# Substitutions in a helical minibinder against a CHY-type domain

Target, a CHY-type domain-containing protein: MAEPKVYGLLVDEQTRCAHYATALDIVALRFGCCERYYPCYQCHDATADHPRQPWPNTRAQEPAVLCGVCKSELLIAQYMHKDRCPLCHAAFNPGCSAHYDLYFEQPR

Starting binder, 69 residues: SSSRRRIRELEAEIARVRRIIRLIREQIAEARRSGKSRRQIRLLERLLAKRQARLRELERQLRRARRAA

Predicted structure:
Amino acid sequence: MAEPKVYGLLVDEQTRCAHYATALDIVALRFGCCERYYPCYQCHDATADHPRQPWPNTRAQEPAVLCGVCKSELLIAQYMHKDRCPLCHAAFNPGCSAHYDLYFEQPR
Amino acid sequence: SSSRRRIRELEAEIARVRRIIRLIREQIAEARRSGKSRRQIRLLERLLAKRQARLRELERQLRRARRAA
Repeated sequence: MAEPKVYGLLVDEQTRCAHYATALDIVALRFGCCERYYPCYQCHDATADHPRQPWPNTRAQEPAVLCGVCKSELLIAQYMHKDRCPLCHAAFNPGCSAHYDLYFEQPR
Repeated sequence: SSSRRRIRELEAEIARVRRIIRLIREQIAEARRSGKSRRQIRLLERLLAKRQARLRELERQLRRARRAA
């Protein structure tokens, strides 16, 4: 199957970017405005021709997170507050929880 | 030794940061050619400055590590 395309300032094939390039920075996020994957909100702001919008809560059953290690697309529920990819077990960066509201529309 | 390990780690990080700086410079040039907004170019310029400052700090650490070895 074809791997999802990732946009932004990518520095490697595991979706690390010019803003976040530690060993644990291995996810890309899908934005509701364009349905494209970016490694971070800053990559979206710097390169997209439109304002960012988080993935809408009404579409939470669609994939919205990409694991850059195994290329699996994940639901938000499979990603949020988890320490690793459920499929390949690669460790996620725990600091990303500080930005969930930028990526995922919160339930009311 | 731990001193030589630290020197190798600094050299590897410096190389990585230099590659990131090259990427950002390429992206600024492309952004100017493709007519990105002034705001978007400033975001890239701020990122470049941040990475250049990090590079200077790593180079200072490497010089200190080499003198201590």

The site comprised target loop residues, including Leu9, Ala18, His19 and Ala21, and a short helical stretch around Asp45 and Ala46, followed by Ala48. The binder laid two helices across it, combining side-chain packing with hydrogen bonds to the target's backbone. All structures and outcomes here are computed predictions, untested by experiment. Each round made substitutions in the binder and compared the result with the incumbent, the best design so far.

## 1. Leu47Tyr

Leu47, on the binder's second helix, rested against the target's Ala18 and His19. With tyrosine there, predicted binding was greatly reduced. No reliable pose emerged, and the phenol ring was probably too bulky for the space leucine had filled.

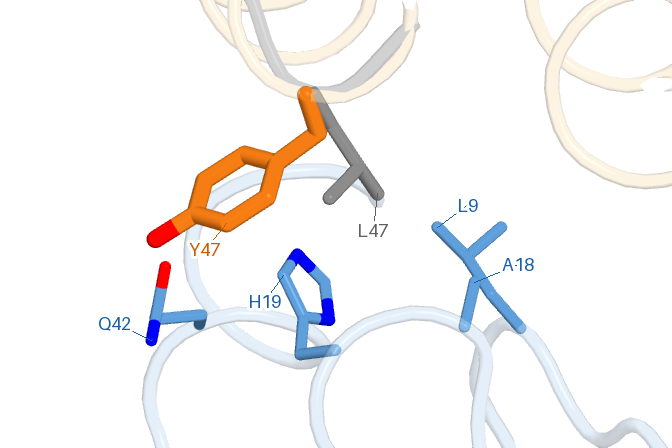
Leu47Tyr laid onto the earlier design's pose near target Ala18 and His19, with the old side chain gray, the new one orange and target residues blue. In every panel, a dashed line is a polar contact in that particular model; the description keeps to bonds found in a majority of the models.

## 2. Leu44Ala

Binder Leu44, a turn earlier on that helix, packed against target Ala46. The alanine variant ranked far lower. It could not be docked with confidence, which suggests that a methyl group was too short to supply the nonpolar contact.

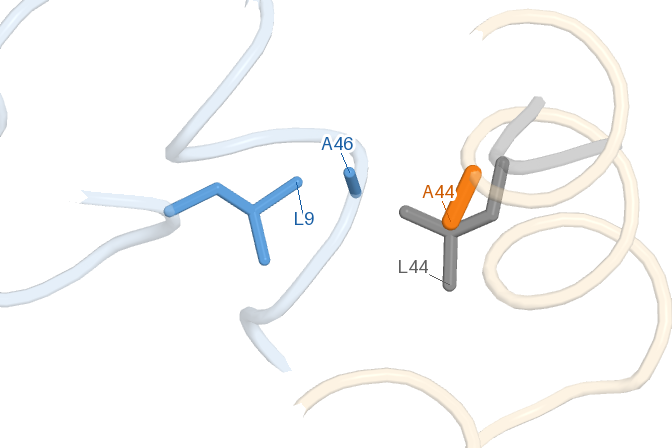
Leu44Ala, with target Leu9 and Ala46.

## 3. Leu47Trp

Tryptophan replaced the binder leucine lying against the target's Ala18 and His19. The predicted effect was strongly negative. Again the pose was uncertain, and the shared result with tyrosine pointed to little room for an aromatic ring.

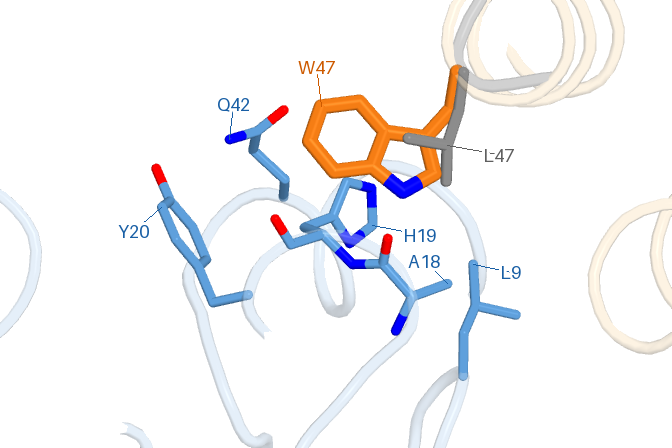
Leu47Trp laid onto the earlier design's pose near target Ala18, His19 and Tyr20.

## 4. Ser2Asn, Leu23Ile and Ile24Val

On the binder's first helix, Ser2 had no steady target contact, Leu23 touched target Leu9, and Ile24 touched target Ala18. Predicted binding improved, and this variant became the incumbent.

Ile23 now packed against target Val11, Val24 only grazed Ala18, and Asn2 remained uninvolved. Binder Arg19 also gained a hydrogen bond to Val11's backbone. The β-branched side chains may have seated the helix better against that loop, though no single substitution could be credited.

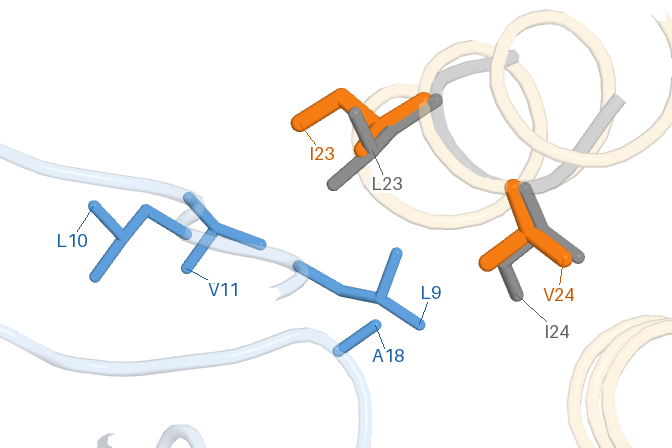
Leu23Ile and Ile24Val, with target Leu9, Val11 and Ala18.

## 5. Leu43Val

Binder Leu43, on the second helix, lay against target Asp45. Valine sent the design far down the ranking, with no dependable pose. Being shorter and less favorable in a helix, it may have lost both reach and local stability.

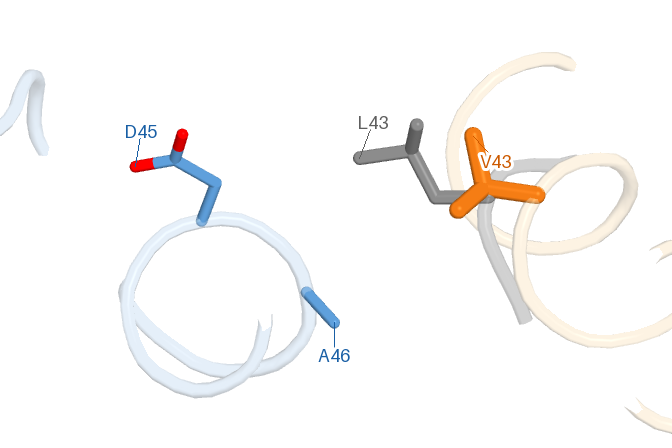
Leu43Val, with target Asp45 and Ala46.

## 6. Ile20Leu

Ile20, on the binder's first helix, contacted target Ala18. Exchanging it for its isomer greatly reduced predicted binding and left the pose unresolved. Since size and hydrophobicity hardly changed, the position of the branch was probably what mattered.

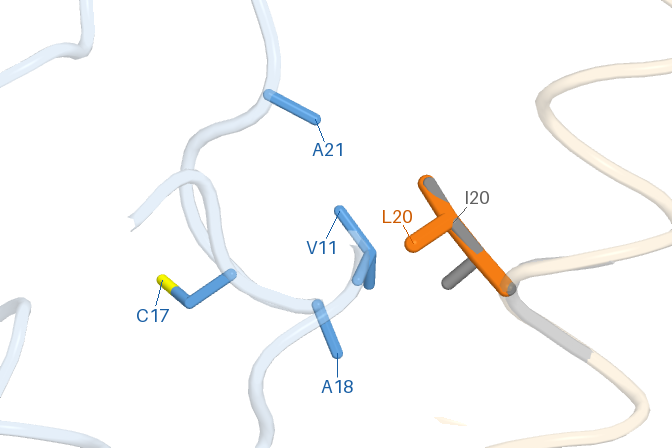
Ile20Leu laid onto the earlier design's pose near target Val11, Ala18 and Ala21.

## 7. Arg19Gln and Gln40Arg

Binder Arg19 hydrogen-bonded to the backbone of target Val11. Binder Gln40, on the second helix, bonded to the backbone of target Asp45 and Ala48 and packed against Ala46. The pair ranked lower.

Gln19 kept the Val11 bond. Arg40, however, left Asp45 and Ala46, bonding to the target backbone at Thr47 and Ala48 and leaning on Ala48 and Asp49. The long side chain may have overshot its site, although the substitutions were not separated.

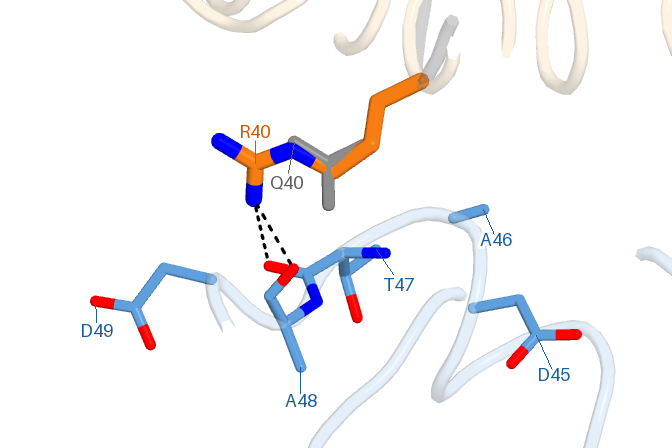
Gln40Arg, with target residues Asp45 through Asp49.

## 8. Arg51Leu

From the second helix, binder Arg51 hydrogen-bonded to the backbone of target Ala18 and His19. Leucine had a large negative effect on predicted binding. No convincing pose remained, plausibly because a hydrocarbon side chain cannot donate hydrogen bonds to backbone carbonyls.

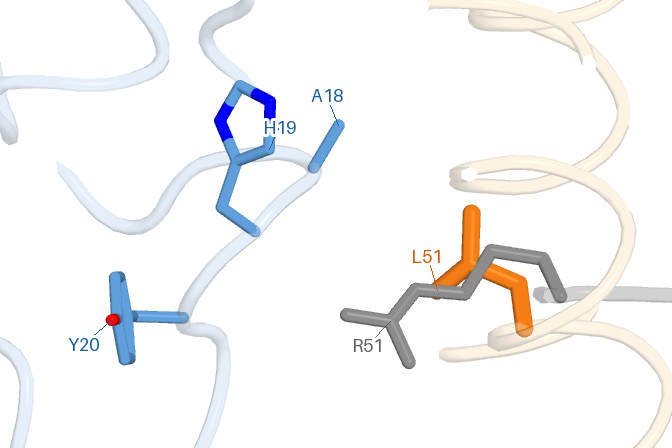
Arg51Leu, with target Ala18, His19 and Tyr20.

## 9. Lys36Tyr

Lys36, in the loop joining the binder's helices, rested on target Thr47. The tyrosine variant ranked far below the incumbent. Yet Tyr36 kept that packing and added a hydrogen bond to Thr47's backbone, so the contacts did not explain the result.

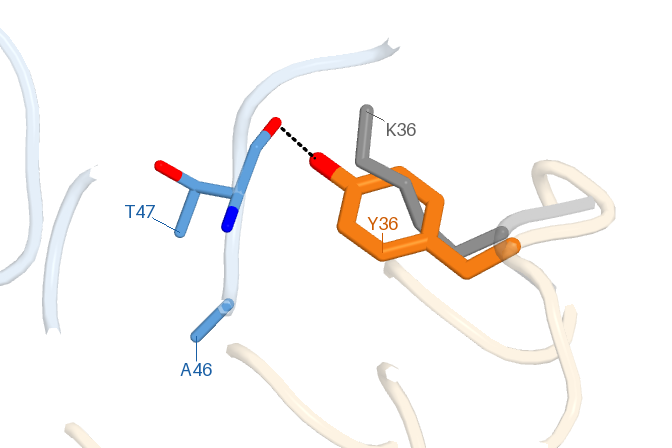
Lys36Tyr, with target Ala46 and Thr47.

## 10. Ile20Leu, Leu43Gln and Leu47Ile

Binder Ile20 had packed against target Ala18, Leu43 against Asp45, and Leu47 against Ala18 and His19. Changing them together greatly reduced predicted binding, and the binder could not be placed reliably. Ile20Leu had done as much alone, so little could be inferred about its companions.

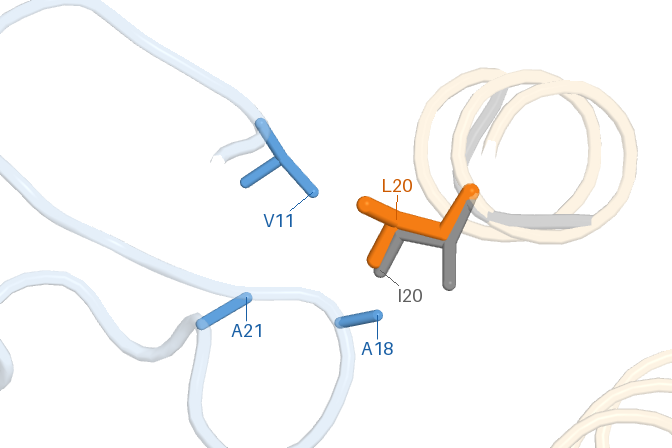
Ile20Leu laid onto the earlier design's pose beside target Val11, Ala18 and Ala21.

## 11. Leu43Lys, Leu44His and Arg51His

In the incumbent, Leu43 touched target Asp45, Leu44 touched target Leu9 and Ala46, and Arg51 bonded to the target backbone at Ala18 and His19. The predicted effect was strongly negative.

Lys43 scarcely reached Asp45, despite their opposite charges. His44 packed on Ala46 and bonded to its backbone but lost Leu9, while His51 bonded only to Ala18. Binder Gln40 also stopped packing against Ala46. The loss of nonpolar contact was a likely contributor, though the individual shares were unknown.

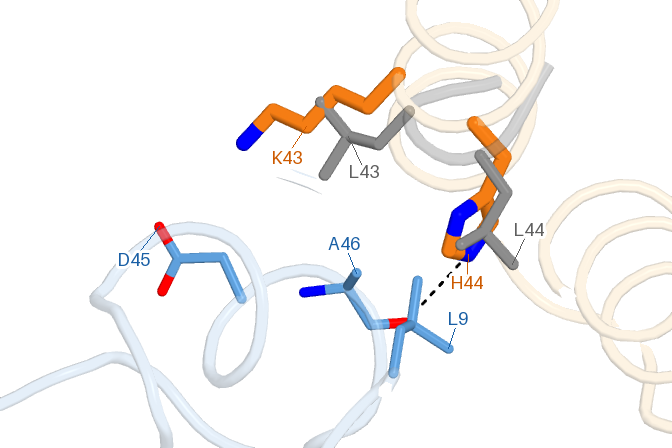
Leu44His and Leu43Lys, with target Leu9, Asp45 and Ala46.

## 12. Ile23Leu and Gln27Met

Binder Ile23 contacted target Val11, and Gln27, a turn further along, contacted target Leu9. This variant ranked lower.

Both new side chains settled on Leu9, and binder Ile20 picked up Val11. However, Arg19 lost its bond to the target backbone at Val11, and Arg51 lost those at Ala18 and His19. Packing around Leu9 may have come at the expense of polar anchoring.

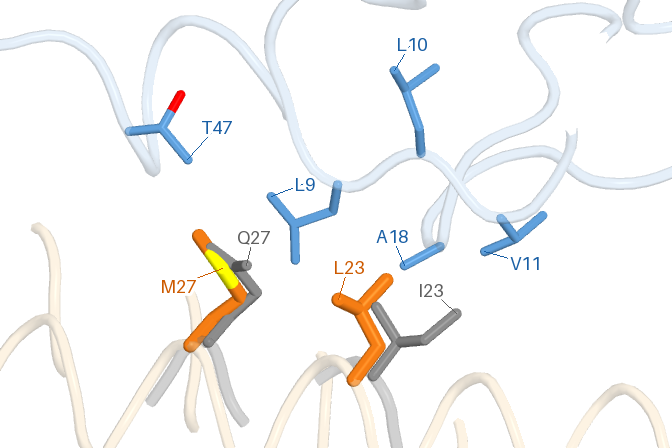
Ile23Leu and Gln27Met, with target Leu9, Val11 and Ala18.

## 13. Arg19Phe

Phenylalanine replaced the binder arginine that bonded to target Val11's backbone. Predicted binding was essentially unchanged, and the incumbent stayed. Phe19 packed against Val11 instead, apparently trading a hydrogen bond for nonpolar contact of similar value.

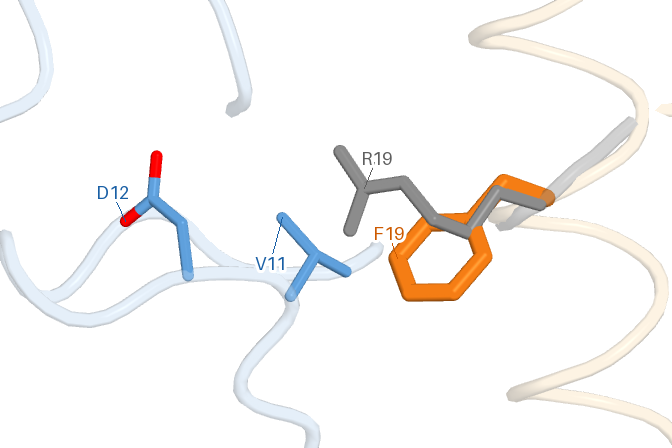
Arg19Phe, with target Val11 and Asp12.

## 14. Lys36Leu

Leucine took the place of the binder's loop lysine, which lay against target Thr47. Predicted binding was reduced. Leu36 only brushed target Ala46 and Thr47, and binder Arg19 lost its Val11 bond. Taken with the tyrosine result, this suggested that lysine's flexibility or positive charge suited this acidic stretch of the target.

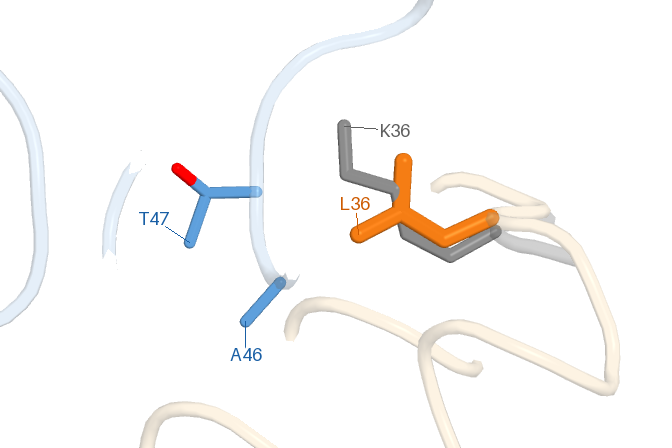
Lys36Leu, with target Ala46 and Thr47.

## 15. Gln40Asn and Arg54Gln

Binder Gln40 bonded to the target backbone at Asp45 and Ala48 and packed against Ala46. Arg54, further along the second helix, had no lasting target contact. The variant ranked higher and became the incumbent.

Asn40 kept glutamine's contacts and added a bond to Ala46's backbone, while Gln54 stayed off the target. The shorter amide probably fitted this backbone better, though a contribution from position 54 could not be excluded.

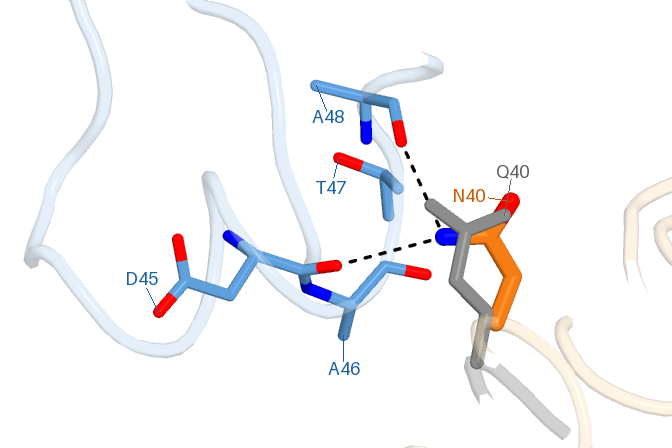
Gln40Asn, with target residues Asp45 through Ala48.

## 16. Ser34Gln and Arg51Lys

Ser34, at the end of the binder's first helix, made no steady target contact, whereas Arg51 bonded to the backbone of target Ala18 and His19. The ranking was about the same, so neither substitution was kept.

Gln34 likewise stayed clear, and Lys51 retained only the Ala18 bond. A long, positively charged donor seemed sufficient here, even without reaching His19.

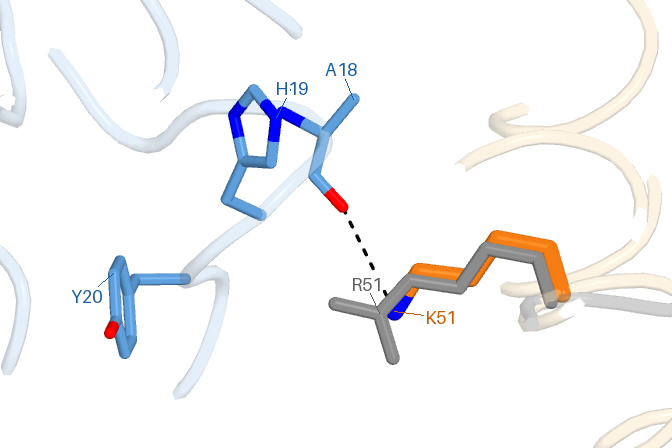
Arg51Lys, with target Ala18, His19 and Tyr20.

## 17. Gln27His

Binder Gln27 lay against target Leu9. With histidine, the predicted effect was positive, and the substitution was carried forward. His27 touched the same residue, so no new partner explained the gain. Its flat, more rigid ring may simply have covered the leucine better.

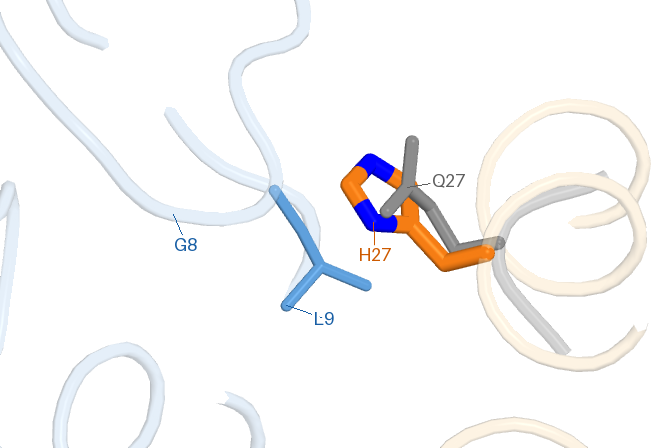
Gln27His, with target Gly8 and Leu9.

## 18. Arg19Phe, His27Gln and Asn40Asp

Binder Arg19 bonded to target Val11's backbone, His27 touched target Leu9, and Asn40 bonded to the target backbone at Asp45, Ala46 and Ala48 while packing on Ala46. Predicted binding was greatly reduced.

The pose shifted. Phe19 packed against Val11 and Gln27 against Leu9, but Asp40 merely grazed Asp45. Binder Leu43 lost Asp45 and Ala46, and Leu44 lost Leu9. Aspartate was a likely culprit, since it lacks the amide donor and brings negative charge near Asp45. It was not tested alone, however, and His27Gln also undid an earlier gain.

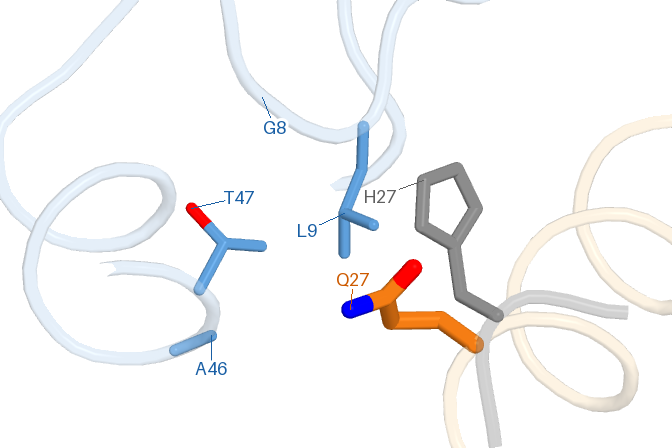
His27Gln, with target Gly8, Leu9, Ala46 and Thr47.

## What this target wants from a binder

The best design came from round 17 and carried Ser2Asn, Leu23Ile, Ile24Val, Gln27His, Gln40Asn and Arg54Gln. It ranked far above the start, with a confidently predicted interface.

Final binder: SNSRRRIRELEAEIARVRRIIRIVREHIAEARRSGKSRRNIRLLERLLAKRQAQLRELERQLRRARRAA

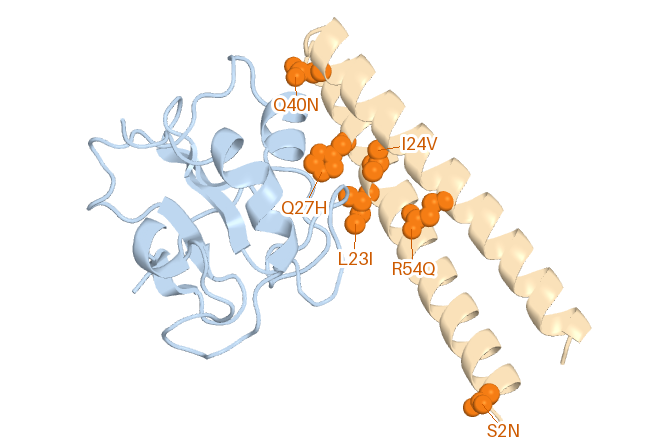
The whole final complex, with the target pale blue, the binder pale orange and side chains that differ from the start as orange spheres.

The predictions favor closely fitted aliphatic side chains at the center of the interface. Binder Ile20 and Leu47 covered target Ala18, with Leu47 also touching His19, while Leu43 lay on Asp45 and Ala46, and Leu44 on Leu9 and Ala46. Beside these, the models favor histidine at binder position 27 against target Leu9 and, on less direct evidence, isoleucine at 23 against Val11.

Around this packing, they favor hydrogen-bond donors aimed at the target's backbone: a short amide at binder position 40 for Asp45, Ala46 and Ala48, arginine or probably lysine at 51 for the Ala18 loop, and lysine at 36, which bonded to Thr47 in the final model. Position 19 was more permissive, accepting arginine or phenylalanine against Val11.

The predictions argue against aromatic rings at binder position 47, smaller residues at 43 or 44, leucine at 20 or 51, and tyrosine or leucine at 36. Polar replacements at 43 and 44, and arginine or aspartate at 40, also look unfavorable, although these appeared only alongside other substitutions.